The target is a putative heme iron utilization protein from Hyphomicrobiales, or possibly one domain of it.

Target sequence: MTEKTDVLREMDDSAVRLIRRLMRSARHAVIATLEPQTGNPIATRIGVSTDHDGTPITLVSALAAHTPALLADPRCSLLVGELGKGDPLAYARMTISAKAKEVIKGSADHTRIEWRYLSHLPKSKLYVGLGDFRFFRLEPENTKLNGGFGRAYQLEAKEWLSLSPVNAELAAAEKNAVDHMNEDHADAIALYARYYAKLPDGKWRITGIDADGFDIADGDEVARIFFEKPLESAKDMHMTLVRMAGEARAGLEADQTSA

Starting nanobody, numbered sequentially along the chain: QVQLQESGGGLVQPGGSLRLSCTASESTFILDAIGWYRQISGKERELVARIDVRRPKTDYSDSVKGRFTITRDNTKNTVYLQMNSLKRGDTAVYYCNAIYLDNDEVNVIWGQGTQVTVSS

Folding the sequences together gives this model.
Amino acid sequence: MTEKTDVLREMDDSAVRLIRRLMRSARHAVIATLEPQTGNPIATRIGVSTDHDGTPITLVSALAAHTPALLADPRCSLLVGELGKGDPLAYARMTISAKAKEVIKGSADHTRIEWRYLSHLPKSKLYVGLGDFRFFRLEPENTKLNGGFGRAYQLEAKEWLSLSPVNAELAAAEKNAVDHMNEDHADAIALYARYYAKLPDGKWRITGIDADGFDIADGDEVARIFFEKPLESAKDMHMTLVRMAGEARAGLEADQTSA
Amino acid sequence: QVQLQESGGGLVQPGGSLRLSCTASESTFILDAIGWYRQISGKERELVARIDVRRPKTDYSDSVKGRFTITRDNTKNTVYLQMNSLKRGDTAVYYCNAIYLDNDEVNVIWGQGTQVTVSS
Repeated sequence: MTEKTDVLREMDDSAVRLIRRLMRSARHAVIATLEPQTGNPIATRIGVSTDHDGTPITLVSALAAHTPALLADPRCSLLVGELGKGDPLAYARMTISAKAKEVIKGSADHTRIEWRYLSHLPKSKLYVGLGDFRFFRLEPENTKLNGGFGRAYQLEAKEWLSLSPVNAELAAAEKNAVDHMNEDHADAIALYARYYAKLPDGKWRITGIDADGFDIADGDEVARIFFEKPLESAKDMHMTLVRMAGEARAGLEADQTSA
Repeated sequence: QVQLQESGGGLVQPGGSLRLSCTASESTFILDAIGWYRQISGKERELVARIDVRRPKTDYSDSVKGRFTITRDNTKNTVYLQMNSLKRGDTAVYYCNAIYLDNDEVNVIWGQGTQVTVSS
């Protein structure tokens, strides 16, 4: 018993990376909630993004069944996974047990979360201003990952969340950094997509930056790019992105000369 | 499945007026919001005017406040955009937009768009 538990913990680093990739790349999830009058489980779809620590965030209508359910009982579960052809059970997926916490309108948290959510799910700009919509943080407690090919893991949320002491500093700097990169450095973003994400050329934009990496999108196509080391400051953000652009440029030039 | 049909666009001189219509294939009561966006050439679509159906509240962009009025005729499932004191900067394709829930999912529906051109 204890030996098997220790072996599973020794494999946690690969599981942590996969959980983070699935969560940061997700833009939709299935949420399970409890019907207020019966206690019956309800499964519905939600749009999803992440806060800086990796906590899922969502924007939901008061008219959707999951909203009164979460207000009555904050316990929920998320199913997040890759989509693909063939056997759906061959693809990586995870179940996150969580408790919902409403993001209070007018708070600094609301301003931060709104910007991130709209950056990741820009169609939501059309309805975020309607008075019956509200944000929740879905604060994770436990995660069960099926990594595909028979690999299964169970982790507490604190084992995979990006609990960095600089998250508040990064959040404060994020919008300006993302806007600057998208306005002035499209060439660097193209390099990130091509070299690190191995993606075709496109109209890639950065949509979020956190301590462990950043997200890019071209329409509905999204990708997660991890930093080699977690950021330790907002100043590290700039220097890391500059270094990564140089590395990508050099790597792509080397590929051309060896062809 | 809700469908939207616009009409009323056209060419008008600065200072003129137009009225746009958008008819929904379903009762506007089942919508969460219905209104108008526009796309000025080379720019993203922007809100012009919108009715929040559940909390009867009308929102206008700052650029059209006092000049444009959105109204709703529930008996005809139609919303109107009365555009007065038109300016050259109002030249755009105007899109009707509706937002509603179906099976707890948000649906965003667009009309085909109608051209408004303000030119002398």

All structures and binding effects here come from computation rather than experiment.

Problem: The binder's Arg55, in CDR2, only grazes the target's Gly131. What does Arg55→Ile do?

Solution: The mutant is expected to be a stronger binder and becomes the running best. Ile55 packs against Gly131. Glycine leaves its backbone exposed, and a compact, branched side chain probably settles there more readily than a long, flexible one.

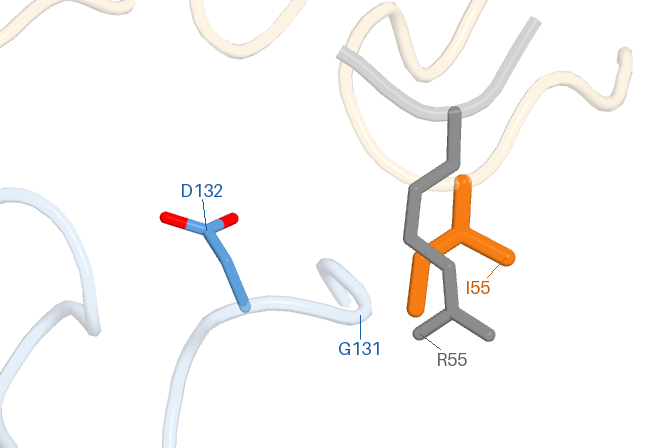
Arg55→Ile beside the target's Gly131 and Asp132, with the old side chain gray, the new one orange and target residues blue. Throughout, dashed lines are the polar contacts of just the one model drawn; the text goes by what most predictions agree on, which may be fewer bonds.

Problem: How do Asp32→Met, Arg50→Val, Asp104→Leu and Glu105→Asp fare together? Asp32 lies near the target's like-charged Asp132, while Arg50 touches Leu130 and hydrogen-bonds to the Leu126 backbone. Asp104 sits against Thr44, Ala64 and Ala65, bonding to the Ala65 backbone, and Glu105 makes a salt bridge with Arg45.

Solution: The calculation heavily disfavors this mutant and finds no reliable pose for it. Several polar contacts are disturbed at once, so no single edit can be blamed.

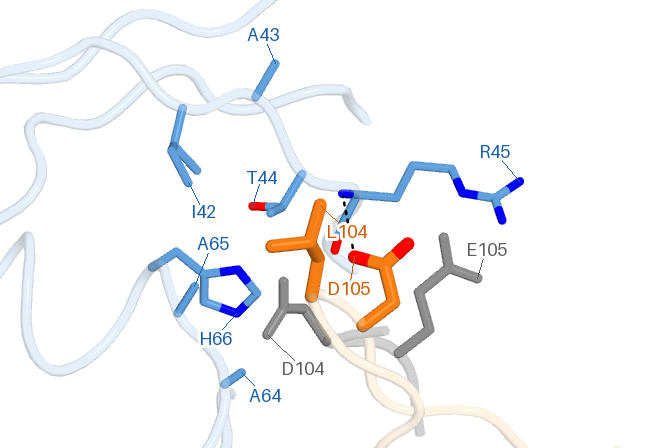
Asp104→Leu and Glu105→Asp with target residues including Thr44, Arg45, Ala64 and Ala65.

Problem: Glu105, in the binder's CDR3, both packs and pairs its charge with Arg45 on a target strand. What happens with Glu105→Ser?

Solution: A much weaker binder is expected. Ser105 makes no lasting contact, Asp104 loses Ala64 and its hydrogen bond to Ala65, and Ile99 loses Leu126. Glutamate's reach and charge seem to help hold the surrounding loop in place.

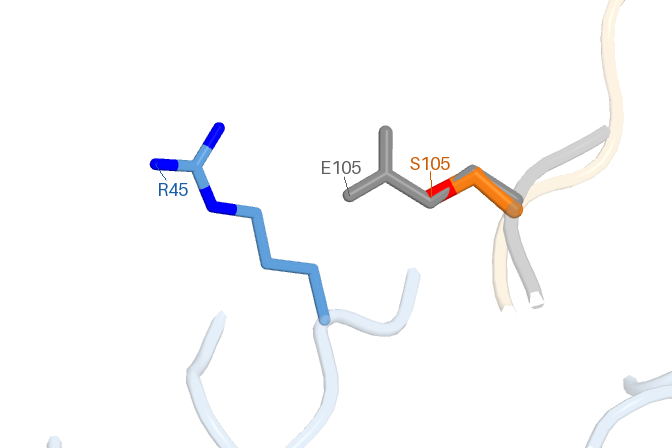
Glu105→Ser with the target's Arg45.

Problem: The binder's Asp52, in CDR2, rests on the target's Leu130 and hydrogen-bonds to the Gly131 backbone. What about Asp52→Met?

Solution: This mutant is disfavored by the calculation. Met52 still touches Leu130, but the hydrogen bond is gone, and nearby Arg54 loses contact with the target's Asp132. Nonpolar packing apparently cannot replace a polar partner for this loop's backbone.

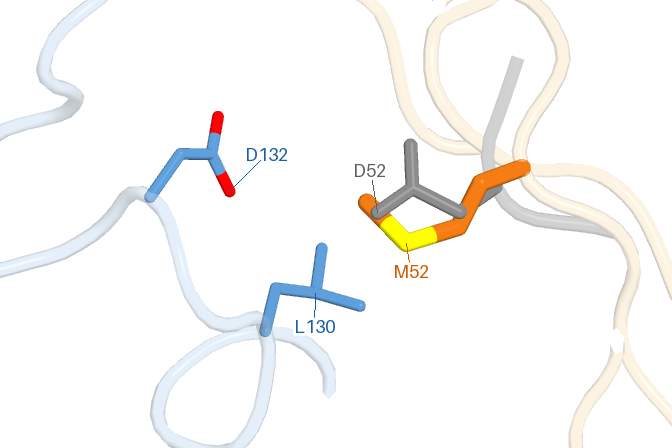
Asp52→Met near the target's Leu130 and Asp132, with the old binder laid onto the new pose.

Problem: Ile99, in the binder's CDR3, lies against the target's Leu126, Tyr127 and Leu130. How does Ile99→Pro compare?

Solution: It is expected to be a far weaker binder. Pro99 keeps Tyr127 and Leu130 but misses Leu126, and Arg50 loses its hydrogen bond there. Arg54 leaves Leu63 and forms a salt bridge with Asp132, while Asp32 no longer crowds that charge. These electrostatic gains evidently do not make up for disturbing the hydrophobic patch.

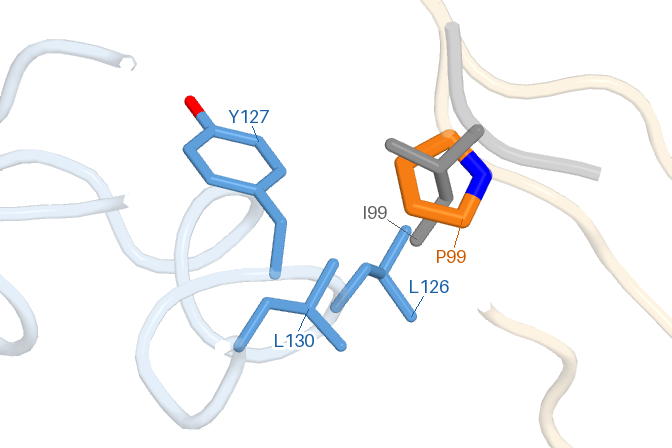
Ile99→Pro with the target's Leu126, Tyr127 and Leu130.

Problem: What does Asp104→Leu do alone? The binder's aspartate contacts the target's Thr44, Ala64 and Ala65, with a hydrogen bond to the Ala65 backbone.

Solution: The calculation strongly disfavors it and cannot place the binder with confidence. Leucine has a similar shape but no hydrogen-bonding group, suggesting that polarity matters here. This edit could by itself account for the earlier four-edit result, though that does not clear the other three.

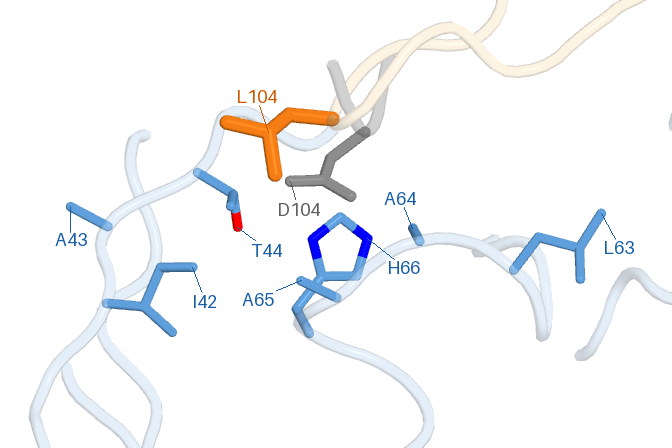
Asp104→Leu with target residues including Thr44, Ala64 and Ala65.

Problem: What comes of combining Arg54→Leu, Ile99→Thr, Leu101→Val and Asp104→Arg? Arg54 touches the target's Leu63 and Asp132, and Ile99 covers Leu126, Tyr127 and Leu130. Leu101 meets Ser61, Leu63 and Ala64, and Asp104 holds its site at Ala65.

Solution: This mutant is expected to be a much weaker binder, with no dependable pose. Shrinking two hydrophobic side chains and reversing the charge at 104 are plausible causes, but their effects cannot be separated.

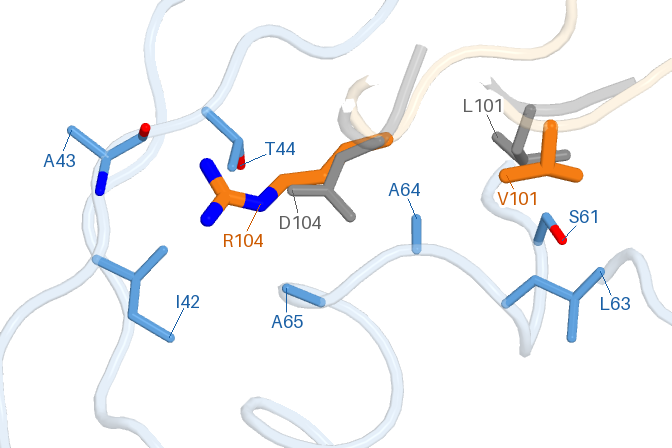
Asp104→Arg and Leu101→Val near the target's Thr44, Ser61, Leu63 and Ala65, with the mutant laid onto the earlier design's pose.

Problem: The binder's Asp32, in CDR1, sits close to the target's Asp132. What is the effect of Asp32→Leu?

Solution: The calculation favors this mutant, which takes over as the running best. Leu32 packs against the target's Phe133. The edit likely helps twice, removing repulsion between negative charges and giving an aromatic ring a nonpolar neighbor.

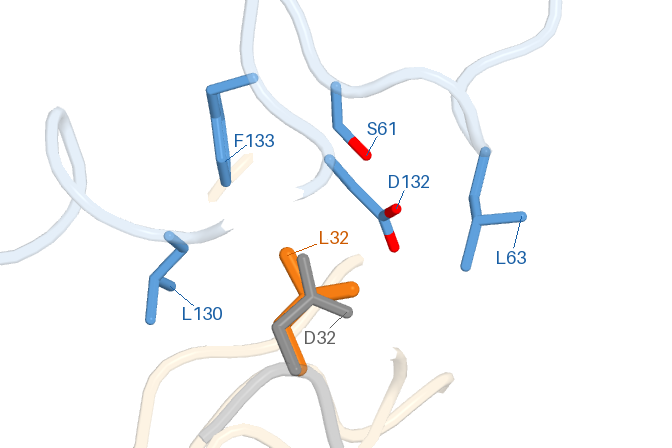
Asp32→Leu with target residues including Asp132 and Phe133.

Problem: Lys57, in the binder's CDR2, has no consistent contact with the target. Does Lys57→Arg change anything?

Solution: Predicted binding is about the same, so the running best keeps its lysine. Arg57 does reach the backbone of the target's Gly129 with a hydrogen bond. Such a bond may do little more than replace one with water.

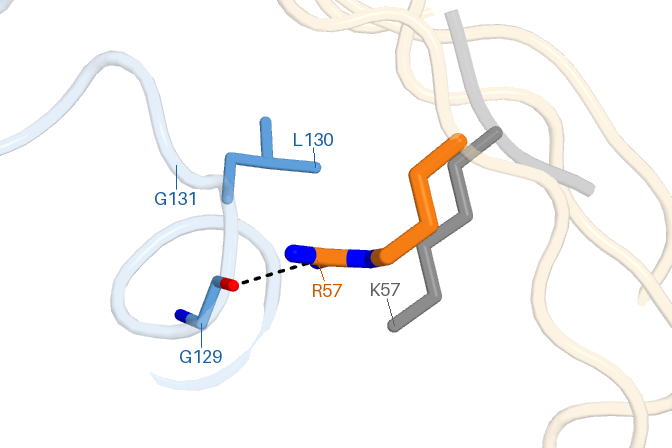
Lys57→Arg with the target's Gly129, Leu130 and Gly131.

Problem: How does a mutant with Arg54→Gln, Lys57→Arg, Val106→Ile and Val108→Ile fare? Arg54 contacts the target's Leu63 and Asp132, and Lys57 has no steady partner. In CDR3, Val106 touches Tyr127 and Phe133, and Val108 touches Leu126 and Tyr127.

Solution: A stronger binder is expected, and all four edits enter the running best. Gln54 keeps Leu63 but not Asp132, Arg57 bonds to the Gly129 backbone, and both isoleucines keep the valines' partners. Their extra carbons may fill the hydrophobic patch more snugly. Lys57→Arg made little difference alone, which points toward the other edits or the combination, without singling out any one.

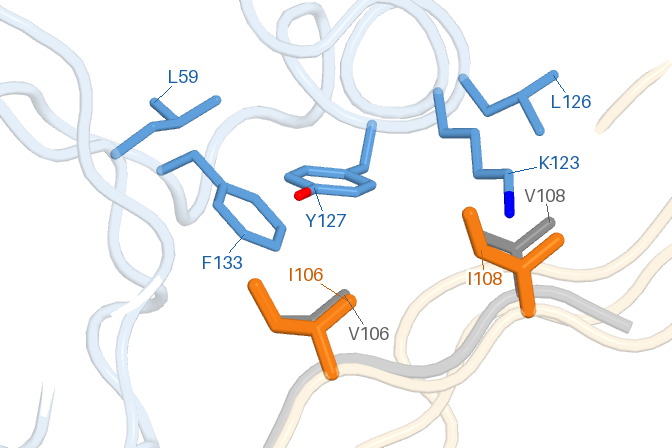
Val106→Ile and Val108→Ile with target residues including Leu126, Tyr127 and Phe133.

Problem: The binder's Ile30, in CDR1, just brushes the target's Leu63. What does Ile30→Lys do?

Solution: The calculation has no real preference, and the edit is not kept. Lys30 packs against Leu63, presumably through its carbon chain, but the closer contact brings no predicted gain.

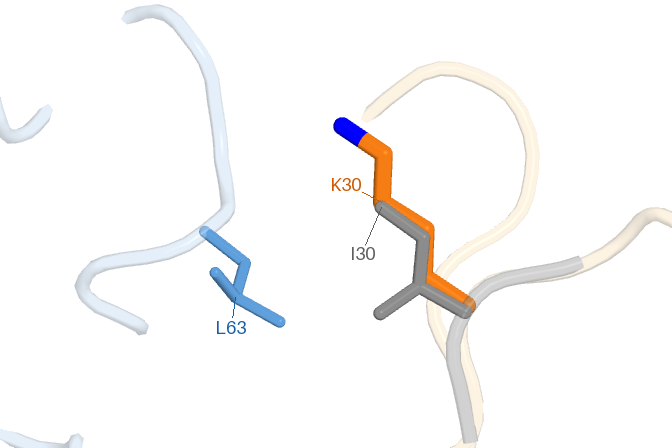
Ile30→Lys with the target's Leu63.

Problem: And what of Ile30→Thr, at that same glancing contact with Leu63?

Solution: Binding is again predicted to be essentially unchanged, so Ile30 stays. Thr30 touches Leu63 just as lightly. With nonpolar, charged and small polar residues faring alike, this position seems to contribute little.

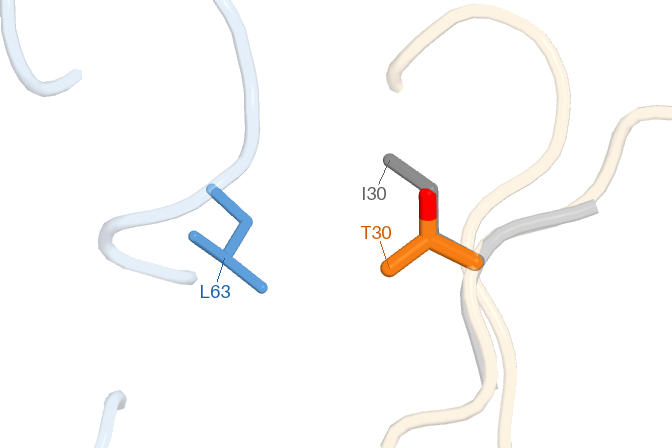
Ile30→Thr with the target's Leu63.

Problem: Leu101, in the binder's CDR3, nestles against the target's Ser61, Leu63 and Ala64. What follows from Leu101→Pro?

Solution: The mutant is sharply disfavored by the calculation. Pro101 retains only a faint contact with Leu63, and although the binder's Leu32 now reaches that residue, it does not compensate. Proline probably lacks the reach to cover this surface and may also distort the loop.

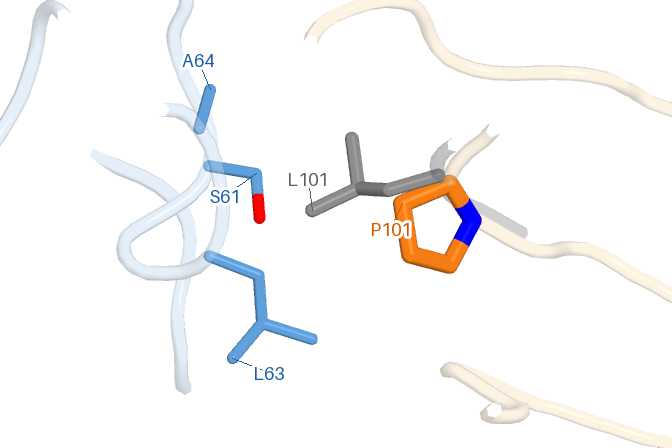
Leu101→Pro with the target's Ser61, Leu63 and Ala64.

Problem: The binder's Asp104 still packs with the target's Thr44, Ala64 and Ala65 and bonds to the Ala65 backbone. How does Asp104→Tyr fare?

Solution: It is expected to be a weaker binder and is set aside. Tyr104 keeps Thr44 and Ala65 but loses Ala64 and the hydrogen bond. As with leucine, the likely cost is losing a short polar group that fits the backbone, though the contacts do not show why tyrosine suffers less.

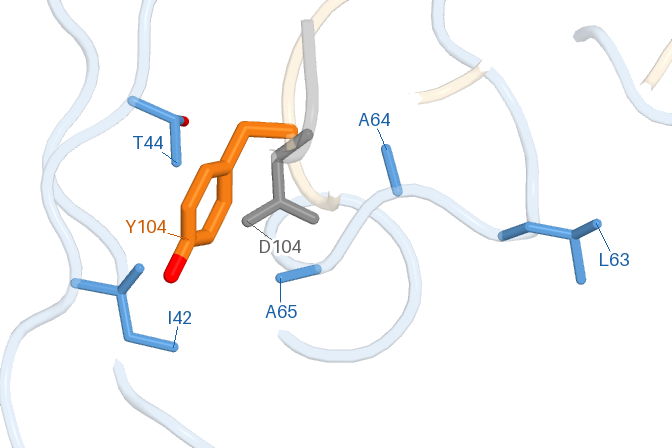
Asp104→Tyr with target residues including Thr44, Ala64 and Ala65.

The best design overall carries Asp32→Leu, Arg54→Gln, Arg55→Ile, Lys57→Arg, Val106→Ile and Val108→Ile. It is expected to be a far stronger binder than the starting nanobody, and its interface is modelled with confidence.

Final sequence: QVQLQESGGGLVQPGGSLRLSCTASESTFILLAIGWYRQISGKERELVARIDVQIPRTDYSDSVKGRFTITRDNTKNTVYLQMNSLKRGDTAVYYCNAIYLDNDEINIIWGQGTQVTVSS

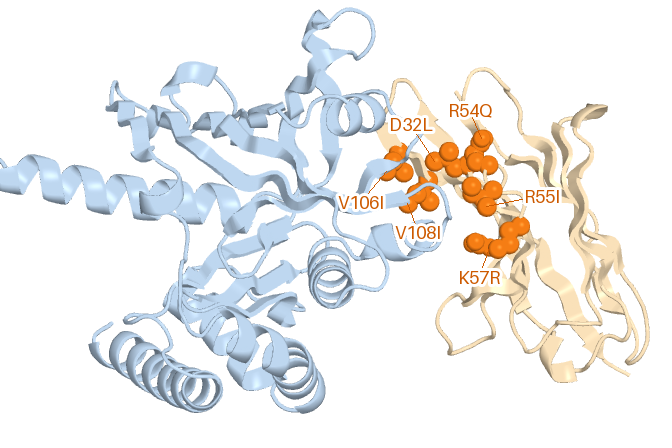
The final complex, with the target pale blue, the binder pale orange and the side chains that differ from the start as orange spheres.

The predictions favor a binder that covers the target's Leu126, Tyr127, Leu130 and Phe133 with nonpolar side chains. Here those are Leu32, Ile99, Ile106 and Ile108, supported by Ala33 and the framework's Tyr37 and Trp110. Leu101 covers the surface around the target's Leu63, and Ile55 suits Gly131.

Around this packing, the calculation prefers particular polar residues: Asp52 for the Gly131 backbone, Asp104 for the Ala65 backbone, and Glu105 against Arg45, although that salt bridge is not seen in the final model. Arg50 bonds to the Leu126 backbone but is never edited alone. Position 30 appears tolerant, and 57 accepts lysine or arginine.

The predictions argue against a negative charge at 32 beside the target's Asp132, proline at 99 or 101, shortening Glu105 to serine, and trading the hydrogen bonds of Asp52 or Asp104 for hydrophobic bulk.